The starting design is an 85-residue helical minibinder aimed at a HepT-like domain-containing protein from Rhizobiaceae.

Target sequence: MAHYYEAHSHEVLAGDWGAVSAVAAGIHNVYNGIEDILLSIARDVDDYVPTGGSAHQDILDQMAAAINGRRPALLNLSLYDHLFELKAFRHLVRHKYGFDLKPEKVAANFDLINAIFPEFIDAVVSLEKAMLEEIHDPANESKPGSR

Starting design: MSKKEKKKLKKKIKVFFKDQKKLAEIAIELAYENAVSEEAKEELEELFEEVENTDEDDPESLKELYKKLQKLNKKYFKERKEEYQ

The two are predicted to dock like this:
Amino acid sequence: MAHYYEAHSHEVLAGDWGAVSAVAAGIHNVYNGIEDILLSIARDVDDYVPTGGSAHQDILDQMAAAINGRRPALLNLSLYDHLFELKAFRHLVRHKYGFDLKPEKVAANFDLINAIFPEFIDAVVSLEKAMLEEIHDPANESKPGSR
Amino acid sequence: MSKKEKKKLKKKIKVFFKDQKKLAEIAIELAYENAVSEEAKEELEELFEEVENTDEDDPESLKELYKKLQKLNKKYFKERKEEYQ
């Protein structure tokens, strides 16, 4: 594997800001994708979308709770804790670019995303299946989409 | 959710899969550049090829791939942390 990044070994040894920044930006983009999925669920299932300065945390809290008559909790405790930790990394990338982008921190957060990924996909797929199969809006005790 | 809303959610999940696949490729290259052993380098090369060849339209294959990434990265990340101590 003769890769372009490997051919620039001096960039890695000198704390290559380009390569480290690309991974950090990728981590940030993946977290935003997760959050966008959570926001879609909040909008389309919960009928409540958090806004304001605490929205990033509020969406995690919302998805960790069951909503009676609408959905079970999406995030179990482990997944919630992992996403909470990843959210903090997102904040650092945005505000301290270049200072705290050490390769070991980036690698640790990449490992965190890899632990999250299969569990998050399972959670979302399971929710989608549950919503598709039982609903017809299981607020079924009453009229779905009723006023 | 309506059928239309489910389709939109699926598209967002697909974009997420593509972003994750790209991140994995970049991170493996970075791990490769920082690998301390030839065994680690060979395993990272094989994993990189596997990531490149995985169909992002197949969530189960992607899930299995990222479980392998989790195990491999934990192995090498843990070993580097111990070397620093």
């Amino acid at each position: 594997m003769a890769h372009y990044y490997e051919a620039h070994s001096h960039e890695v040894l000198a704390g290559d800001w380009g390569a480290v920044s690309a991974v950090a930006a990728g981590i940030h983009n993946v977290y935003n994708g997760i959050e966008d999925i959570l926001l879609s669920i909040a909008r389309d299932v919960d009928d409540y979308v958090p806004t304001g300065g605490s929205a990033h945390q509020d969406i995690l809290d919302q998805m960790a709770a069951a909503i009676n008559g609408r959905r079970p909790a999406l995030l179990n405790l482990s997944l919630y804790d992992h996403l909470f930790e990843l959210k903090a990394f997102r904040h650092l990338v945005r505000h301290k670019y270049g200072f705290d982008l050490k390769p070991e921190k980036v690698a640790a957060n990449f490992d965190l995303i890899n632990a999250i990924f299969p569990e998050f996909i399972d959670a979302v797929v399971s929710l989608e299946k549950a919503m598709l199969e039982e609903i017809h809006d299981p607020a079924n005790e009453s009229k779905p989409g009723s006023r | 959710m309506s059928k239309k809303e489910k389709k939109k959610l699926k598209k967002k999940i697909k974009v997420f899969f593509k972003d994750q696949k790209k991140l994995a490729e970049i991170a493996i290259e970075l791990a490769y550049e920082n690998a301390v052993s030839e065994e680690a380098k060979e395993e990272l090369e094989e994993l990189f090829e596997e990531v490149e060849n995985t169909d992002e339209d197949d969530p189960e294959s992607l899930k299995e791939l990222y479980k392998k990434l989790q195990k491999l990265n934990k192995k090498y990340f843990k070993e580097r942390k111990e070397e620093y101590q």

The binder rests its first and third helices on a helical face of the target. From helix 1, Phe16, Phe17 and Leu23 meet a hydrophobic patch that includes target Val30, Ile37, Phe110, Phe117 and Ile121, while Lys12 forms a salt bridge with target Asp36. From helix 3, Tyr66 lies against target Asn114 and Phe117, and Lys63 pairs with target Asp122. All structures and binding effects described here come from computer prediction, not from laboratory measurement.

## Candidate 1: positions 32, 63 and 67

Together, p.Tyr32Ile, p.Lys63Arg and p.Lys67Glu leave predicted binding about level with the starting design, which remains the best design so far. Arginine keeps the positive charge, the salt bridge to target Asp122 and the contact with target Pro118. Binder Glu67 only grazes that proline, and position 32 stays off the interface.

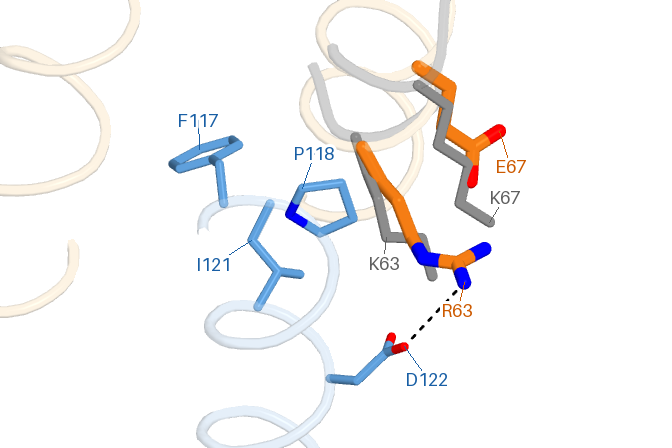
Edits p.Lys63Arg and p.Lys67Glu near target Pro118 and Asp122, with old side chains gray, new ones orange and target residues blue. Here and below, any dashes link polar atoms that lie close in one sampled model; the text counts only contacts that most of the models share.

## Candidate 2: positions 20, 33 and 69

The set p.Gln20Asp, p.Glu33Arg and p.Leu69Ala is predicted to weaken binding and yields no reliable pose. Binder Gln20 had touched target Val30 and Phe117, and Glu33 target Tyr5. An aspartate beside that hydrophobic patch could be costly, but without a pose this is conjecture.

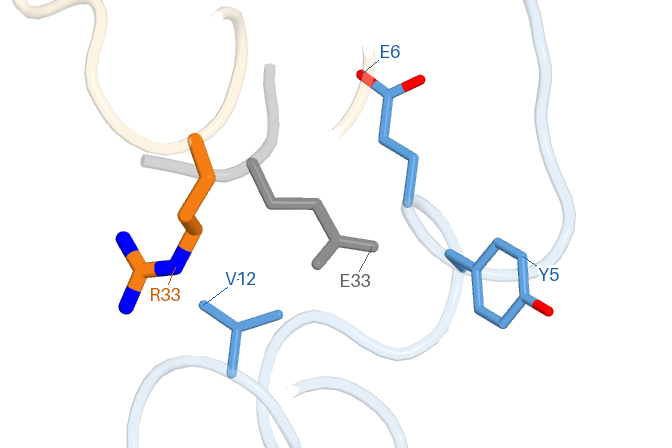
Edit p.Glu33Arg, laid onto the earlier pose, near target Tyr5, Glu6 and Val12.

## Candidate 3: positions 17, 26 and 77

With p.Phe17Trp, p.Ile26Val and p.Phe77Trp, predicted binding is essentially unchanged, and the edits are dropped. Binder Trp17 adds target Phe120 to its contacts with Phe117 and Ile121, and binder Trp77 reaches target Ala107. The shorter Val26 loses target Ala22 and scarcely meets Val23, so gains and losses may cancel.

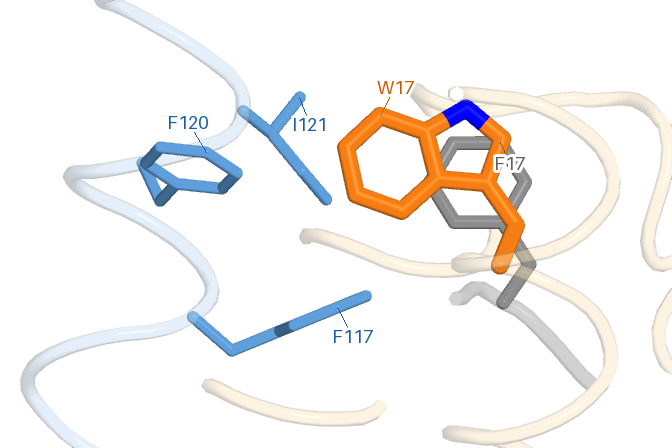
Edit p.Phe17Trp with target Phe117, Phe120 and Ile121.

## Candidate 4: positions 8, 66, 80 and 83

Combining p.Lys8Asn, p.Tyr66Phe, p.Arg80Leu and p.Glu83Arg is predicted to strengthen binding, making this the best design so far. Without its hydroxyl, the binder's ring at 66 leaves target Asn114 but stays on Phe117, a natural partner for a nonpolar aromatic. Binder Leu80 gains contact with target Asp16, while positions 8 and 83 make no lasting contact. Helix 1 loses some packing, and no single edit can be credited.

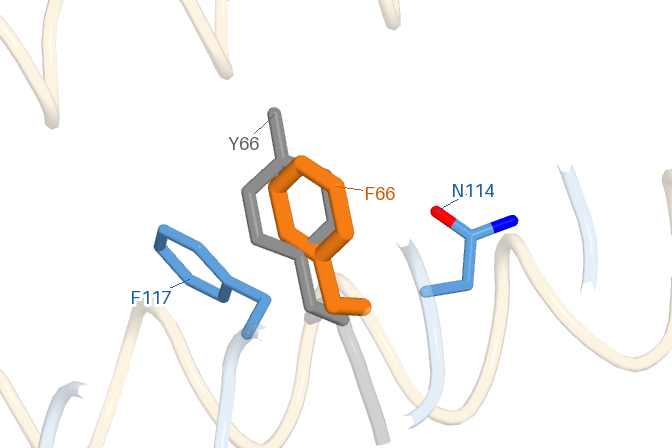
Edit p.Tyr66Phe with target Asn114 and Phe117.

## Candidate 5: positions 2, 12 and 84

The candidate carrying p.Ser2Asn, p.Lys12Ala and p.Tyr84Ile comes out behind the best design so far in the prediction. Binder Lys12 had reached target Asp36 and Ser40, whereas alanine touches only Ile37. Losing a positive charge beside an aspartate is a plausible cost. Binder Ile84 keeps target Asp16 and adds Pro103, and position 2 remains out of contact.

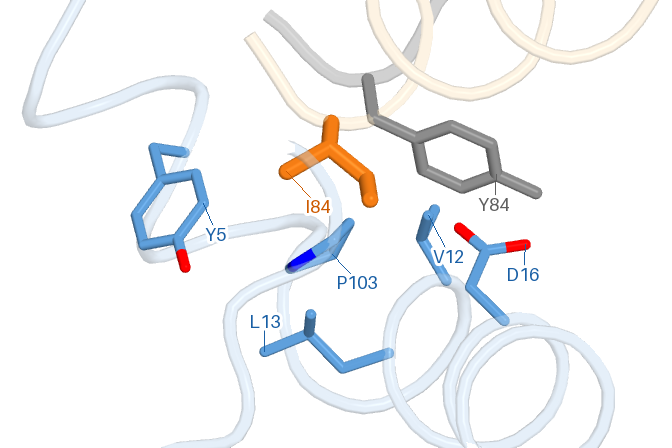
Edit p.Tyr84Ile near target Val12, Asp16 and Pro103.

## Candidate 6: positions 6, 9 and 23

Edits p.Lys6Glu, p.Leu9Gln and p.Leu23Ile are predicted to weaken binding sharply, with no dependable pose. Binder Leu9 had covered target Ile41, a poor match for polar glutamine. Binder Leu23 had fitted among target Val23, Gly26, Ile27, Val30 and Phe110, where isoleucine, which branches closer to the backbone, may fit less well.

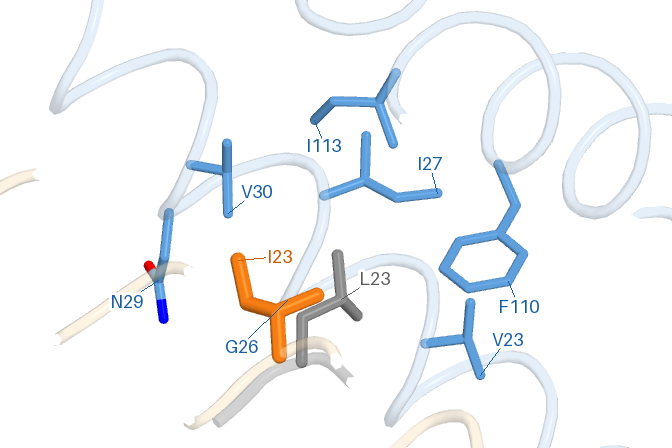
Edit p.Leu23Ile, laid onto the earlier pose, near target Gly26, Val30 and Phe110.

## Candidate 7: positions 12 and 66

The pair p.Lys12Asn and p.Phe66Trp falls behind in the prediction. The pose shifts, and binder Asn12 hydrogen-bonds to target Asp44 instead of lying against Asp36 and Ser40. Binder Trp66 keeps target Phe117 and adds Pro118. Either the lost lysine or the larger ring might drive the shift.

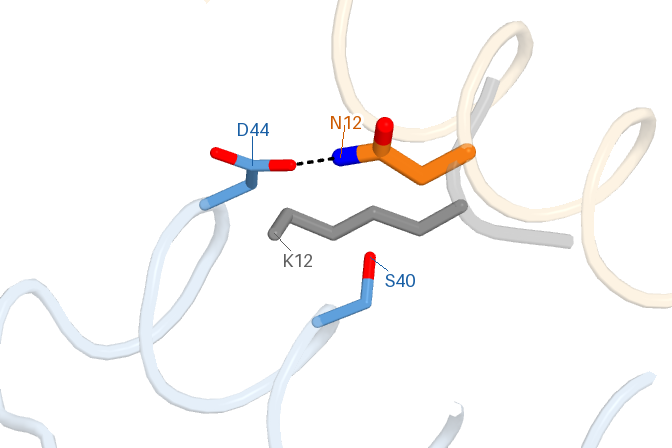
Edit p.Lys12Asn with target Ser40 and Asp44, the old binder laid onto the new pose.

## Candidate 8: positions 1, 30, 63 and 73

Applied together, p.Met1Ser, p.Leu30Trp, p.Lys63Tyr and p.Asn73Val come out far behind in the prediction, and no trustworthy pose emerges. Tyrosine cannot replace binder Lys63's salt bridge to target Asp122, and serine offers little of Met1's surface for target Val45 and Met131. Tryptophan may also crowd target Ala19, where binder Leu30 sat. These possible causes cannot be separated.

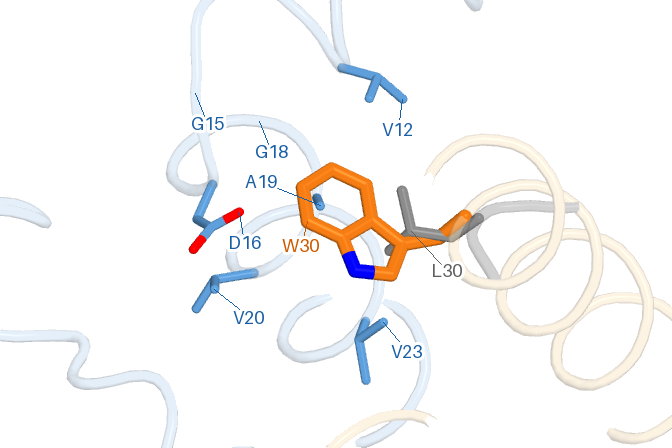
Edit p.Leu30Trp, laid onto the earlier pose, near target Ala19, Val20 and Val23.

## Candidate 9: positions 29 and 63

Pairing p.Glu29Ser with p.Lys63Arg is predicted to weaken binding. Binder Arg63 still bridges to target Asp122 but loses the lysine's packing on Pro118 and Ile121. Arginine was tolerated in candidate 1, so any penalty seems to depend on context. Position 29 has no stable target contact, though serine could make helix 1 less stable.

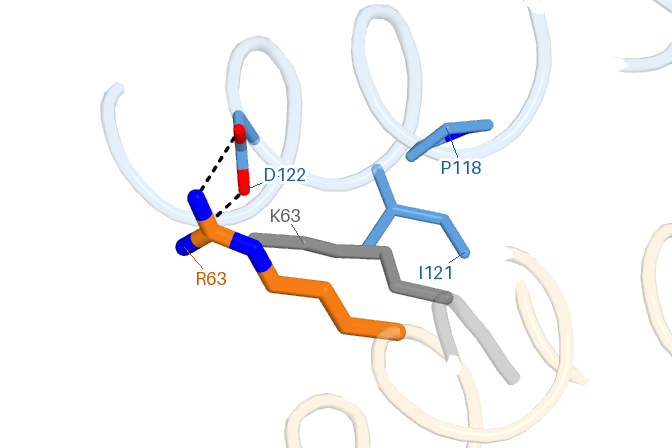
Edit p.Lys63Arg with target Pro118, Ile121 and Asp122.

## Candidate 10: positions 13, 17 and 23

In the prediction, p.Ile13Ser, p.Phe17Ile and p.Leu23Ile come out behind. Small, polar Ser13 only skims target Ile37 and Val124, which the binder's isoleucine had covered. Binder Ile17 retains target Phe117 and Ile121, while Ile23 gives up target Val23 and Ile27 and gains Ile113. Thinner hydrophobic packing is a likely explanation.

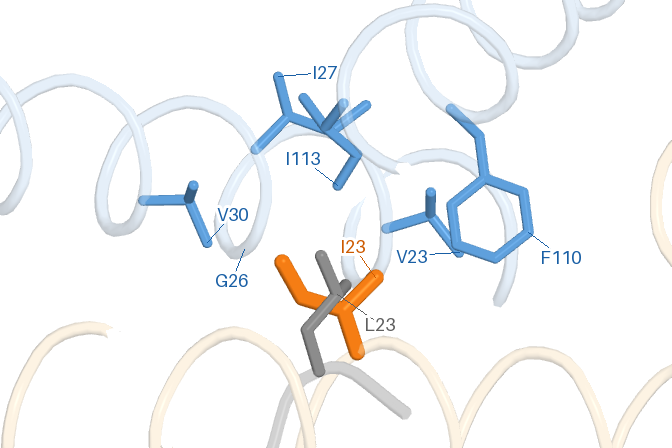
Edit p.Leu23Ile among target Val23, Gly26, Ile27, Val30, Phe110 and Ile113.

## Candidate 11: positions 1, 27, 66 and 84

Edits p.Met1Phe, p.Ala27Met, p.Phe66Tyr and p.Tyr84Ile are predicted to weaken binding. Binder Phe1 picks up target Arg70, and Ile84 moves to target Ala19, Val20, Val106 and Ala107. Binder Met27 and Tyr66 stay on target Phe110 and Phe117, respectively. The pose moves, however, separating binder Lys12, Ile13 and Phe16 from target Asp36, Ile37 and Val30. Gains at the ends apparently fail to offset these central losses.

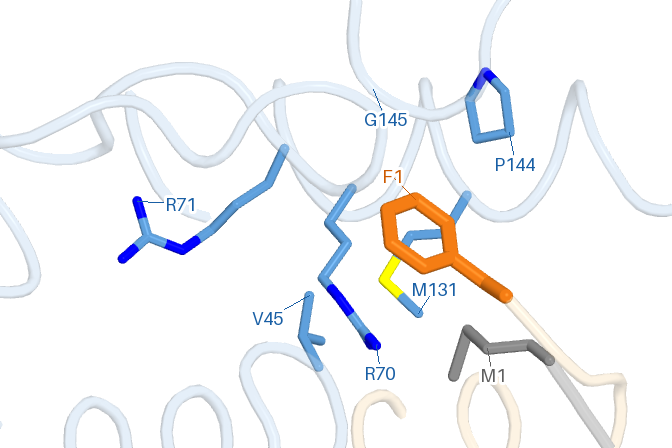
Edit p.Met1Phe near target Val45, Arg70 and Met131, the old binder laid onto the new pose.

## Candidate 12: positions 19 and 27

With p.Asp19Ser and p.Ala27Thr, the design comes out behind in the prediction. Binder position 19 brushes target Asn29 and Val30 both before and after. Thr27 has only marginal contact with target Phe110, where alanine had packed, and the pose changes. Both larger residues tried at 27 accompany a shift, suggesting limited room.

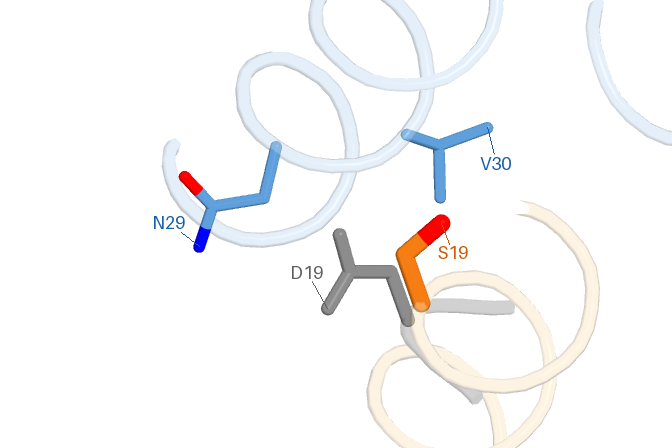
Edit p.Asp19Ser with target Asn29 and Val30.

## Candidate 13: positions 10 and 33

Edits p.Lys10Arg and p.Glu33Asp make no clear difference to predicted binding and are not kept. Binder Arg10 turns a faint contact with target Glu128 into a salt bridge, while the shorter Asp33 no longer reaches target Val12. A new charge pair at the edge does not guarantee a net gain.

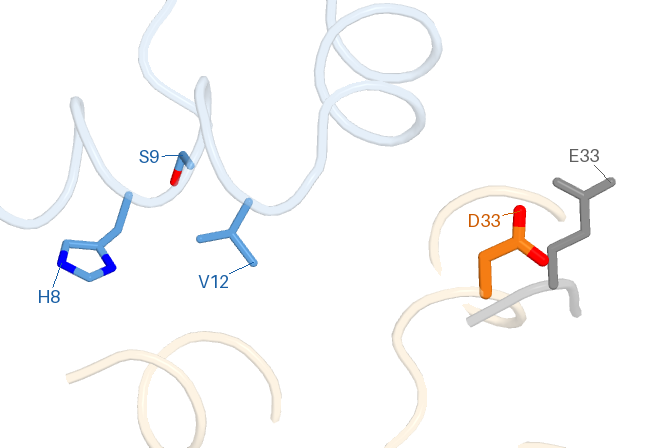
Edit p.Glu33Asp near target His8, Ser9 and Val12.

## Candidate 14: positions 5, 6 and 84

The combination of p.Glu5Met, p.Lys6Arg and p.Tyr84Ile comes out ahead in the prediction and becomes the best design so far. Binder Met5 keeps the contact with target Asp44 without the glutamate's like charge, plausibly relieving repulsion. Arg6 has no persistent contact, and Ile84 trades target Asp16 for nonpolar Val20 and Pro103. Since Ile84 also appears in two candidates that fell behind, its own contribution is uncertain.

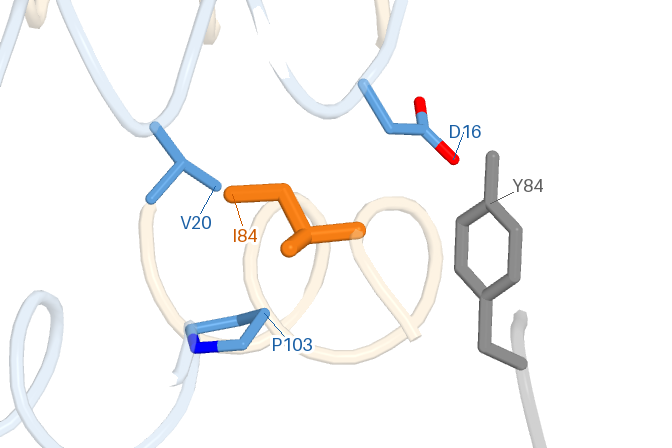
Edit p.Tyr84Ile with target Asp16, Val20 and Pro103, the old binder laid onto the new pose.

## Candidate 15: positions 19 and 23

Together, p.Asp19Tyr and p.Leu23Ile are predicted to weaken binding greatly, leaving the pose undetermined. Tyrosine adds bulk where binder Asp19 lay against target Val30, and isoleucine reshapes the neighboring contact with target Gly26 and Phe110. All three candidates with Ile23 fall behind, which casts suspicion on it, although it is never tested alone.

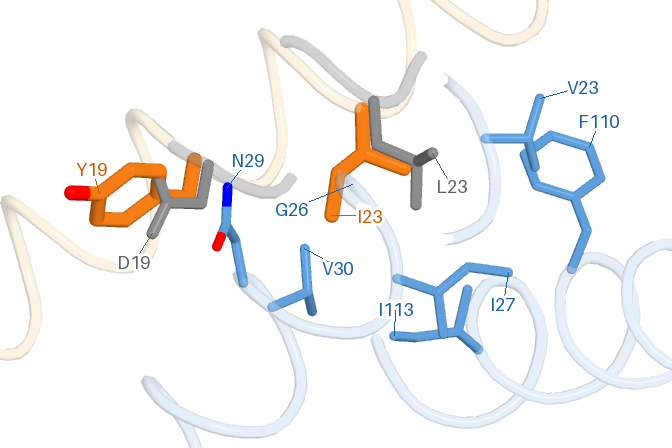
Edits p.Leu23Ile and p.Asp19Tyr, laid onto the earlier pose, near target Gly26, Asn29, Val30 and Phe110.

## Candidate 16: positions 3 and 69

Edits p.Lys3Asn and p.Leu69His are predicted to strengthen binding substantially, and both are kept. Binder Leu69 had no stable contact, but histidine lies against target Asn114 and hydrogen-bonds to it, as binder Gln20 loses its own bond there. Binder Lys12 gains a hydrogen bond to target Ser40, and Phe16 and Phe17 extend to target Gly33 and Phe120, respectively. With position 3 off the interface, His69 is the likelier cause, though the pair is not separated.

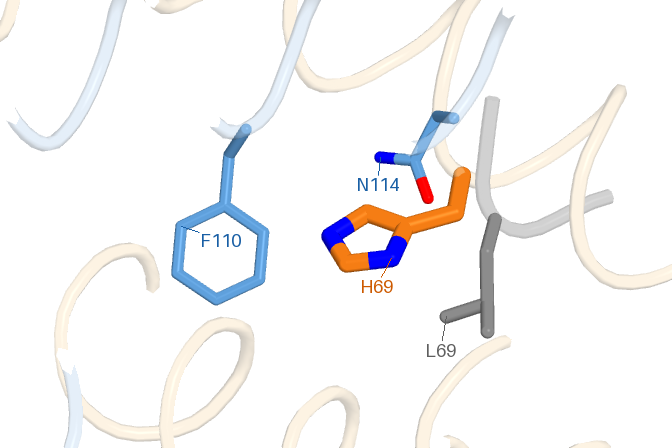
Edit p.Leu69His with target Phe110 and Asn114.

## The resulting design

Candidate 16 is the best overall, carrying its own edits and those of candidates 4 and 14. It comes out far ahead of the starting design in the prediction, with a confidently modelled interface.

Final sequence: MSNKMRKNLKKKIKVFFKDQKKLAEIAIELAYENAVSEEAKEELEELFEEVENTDEDDPESLKELFKKHQKLNKKYFKELKERIQ

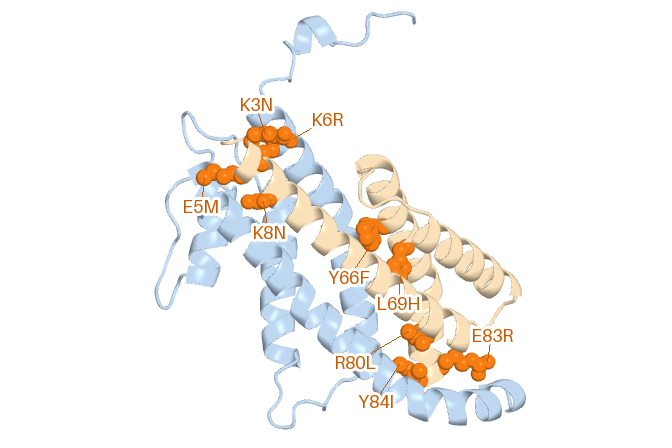
The final complex, with the target pale blue, the binder pale orange and side chains that differ from the start as orange spheres.

## What the target wants

The predictions favor a hydrophobic center: binder Phe16 and Phe17 on the patch around target Phe117 and Phe120, phenylalanine at 66 beside them, and Leu9 and Ile13 over target Ile41, Ile37 and Val124. Near target Phe110, they favor leucine at binder position 23 and small alanine at 27.

Around that center, they favor complementary polar groups: binder His69 for target Asn114, Lys12 for target Asp36 and Ser40, Lys63 for target Asp122, and an uncharged residue at binder position 5 facing target Asp44.

Because edits came in groups, the cautions are inferences. The predictions argue against isoleucine at binder position 23, polar residues at 9 or 13, added bulk at 27, removal of the positive charge at 12 or 63, and extra peripheral contacts that pull the center out of place.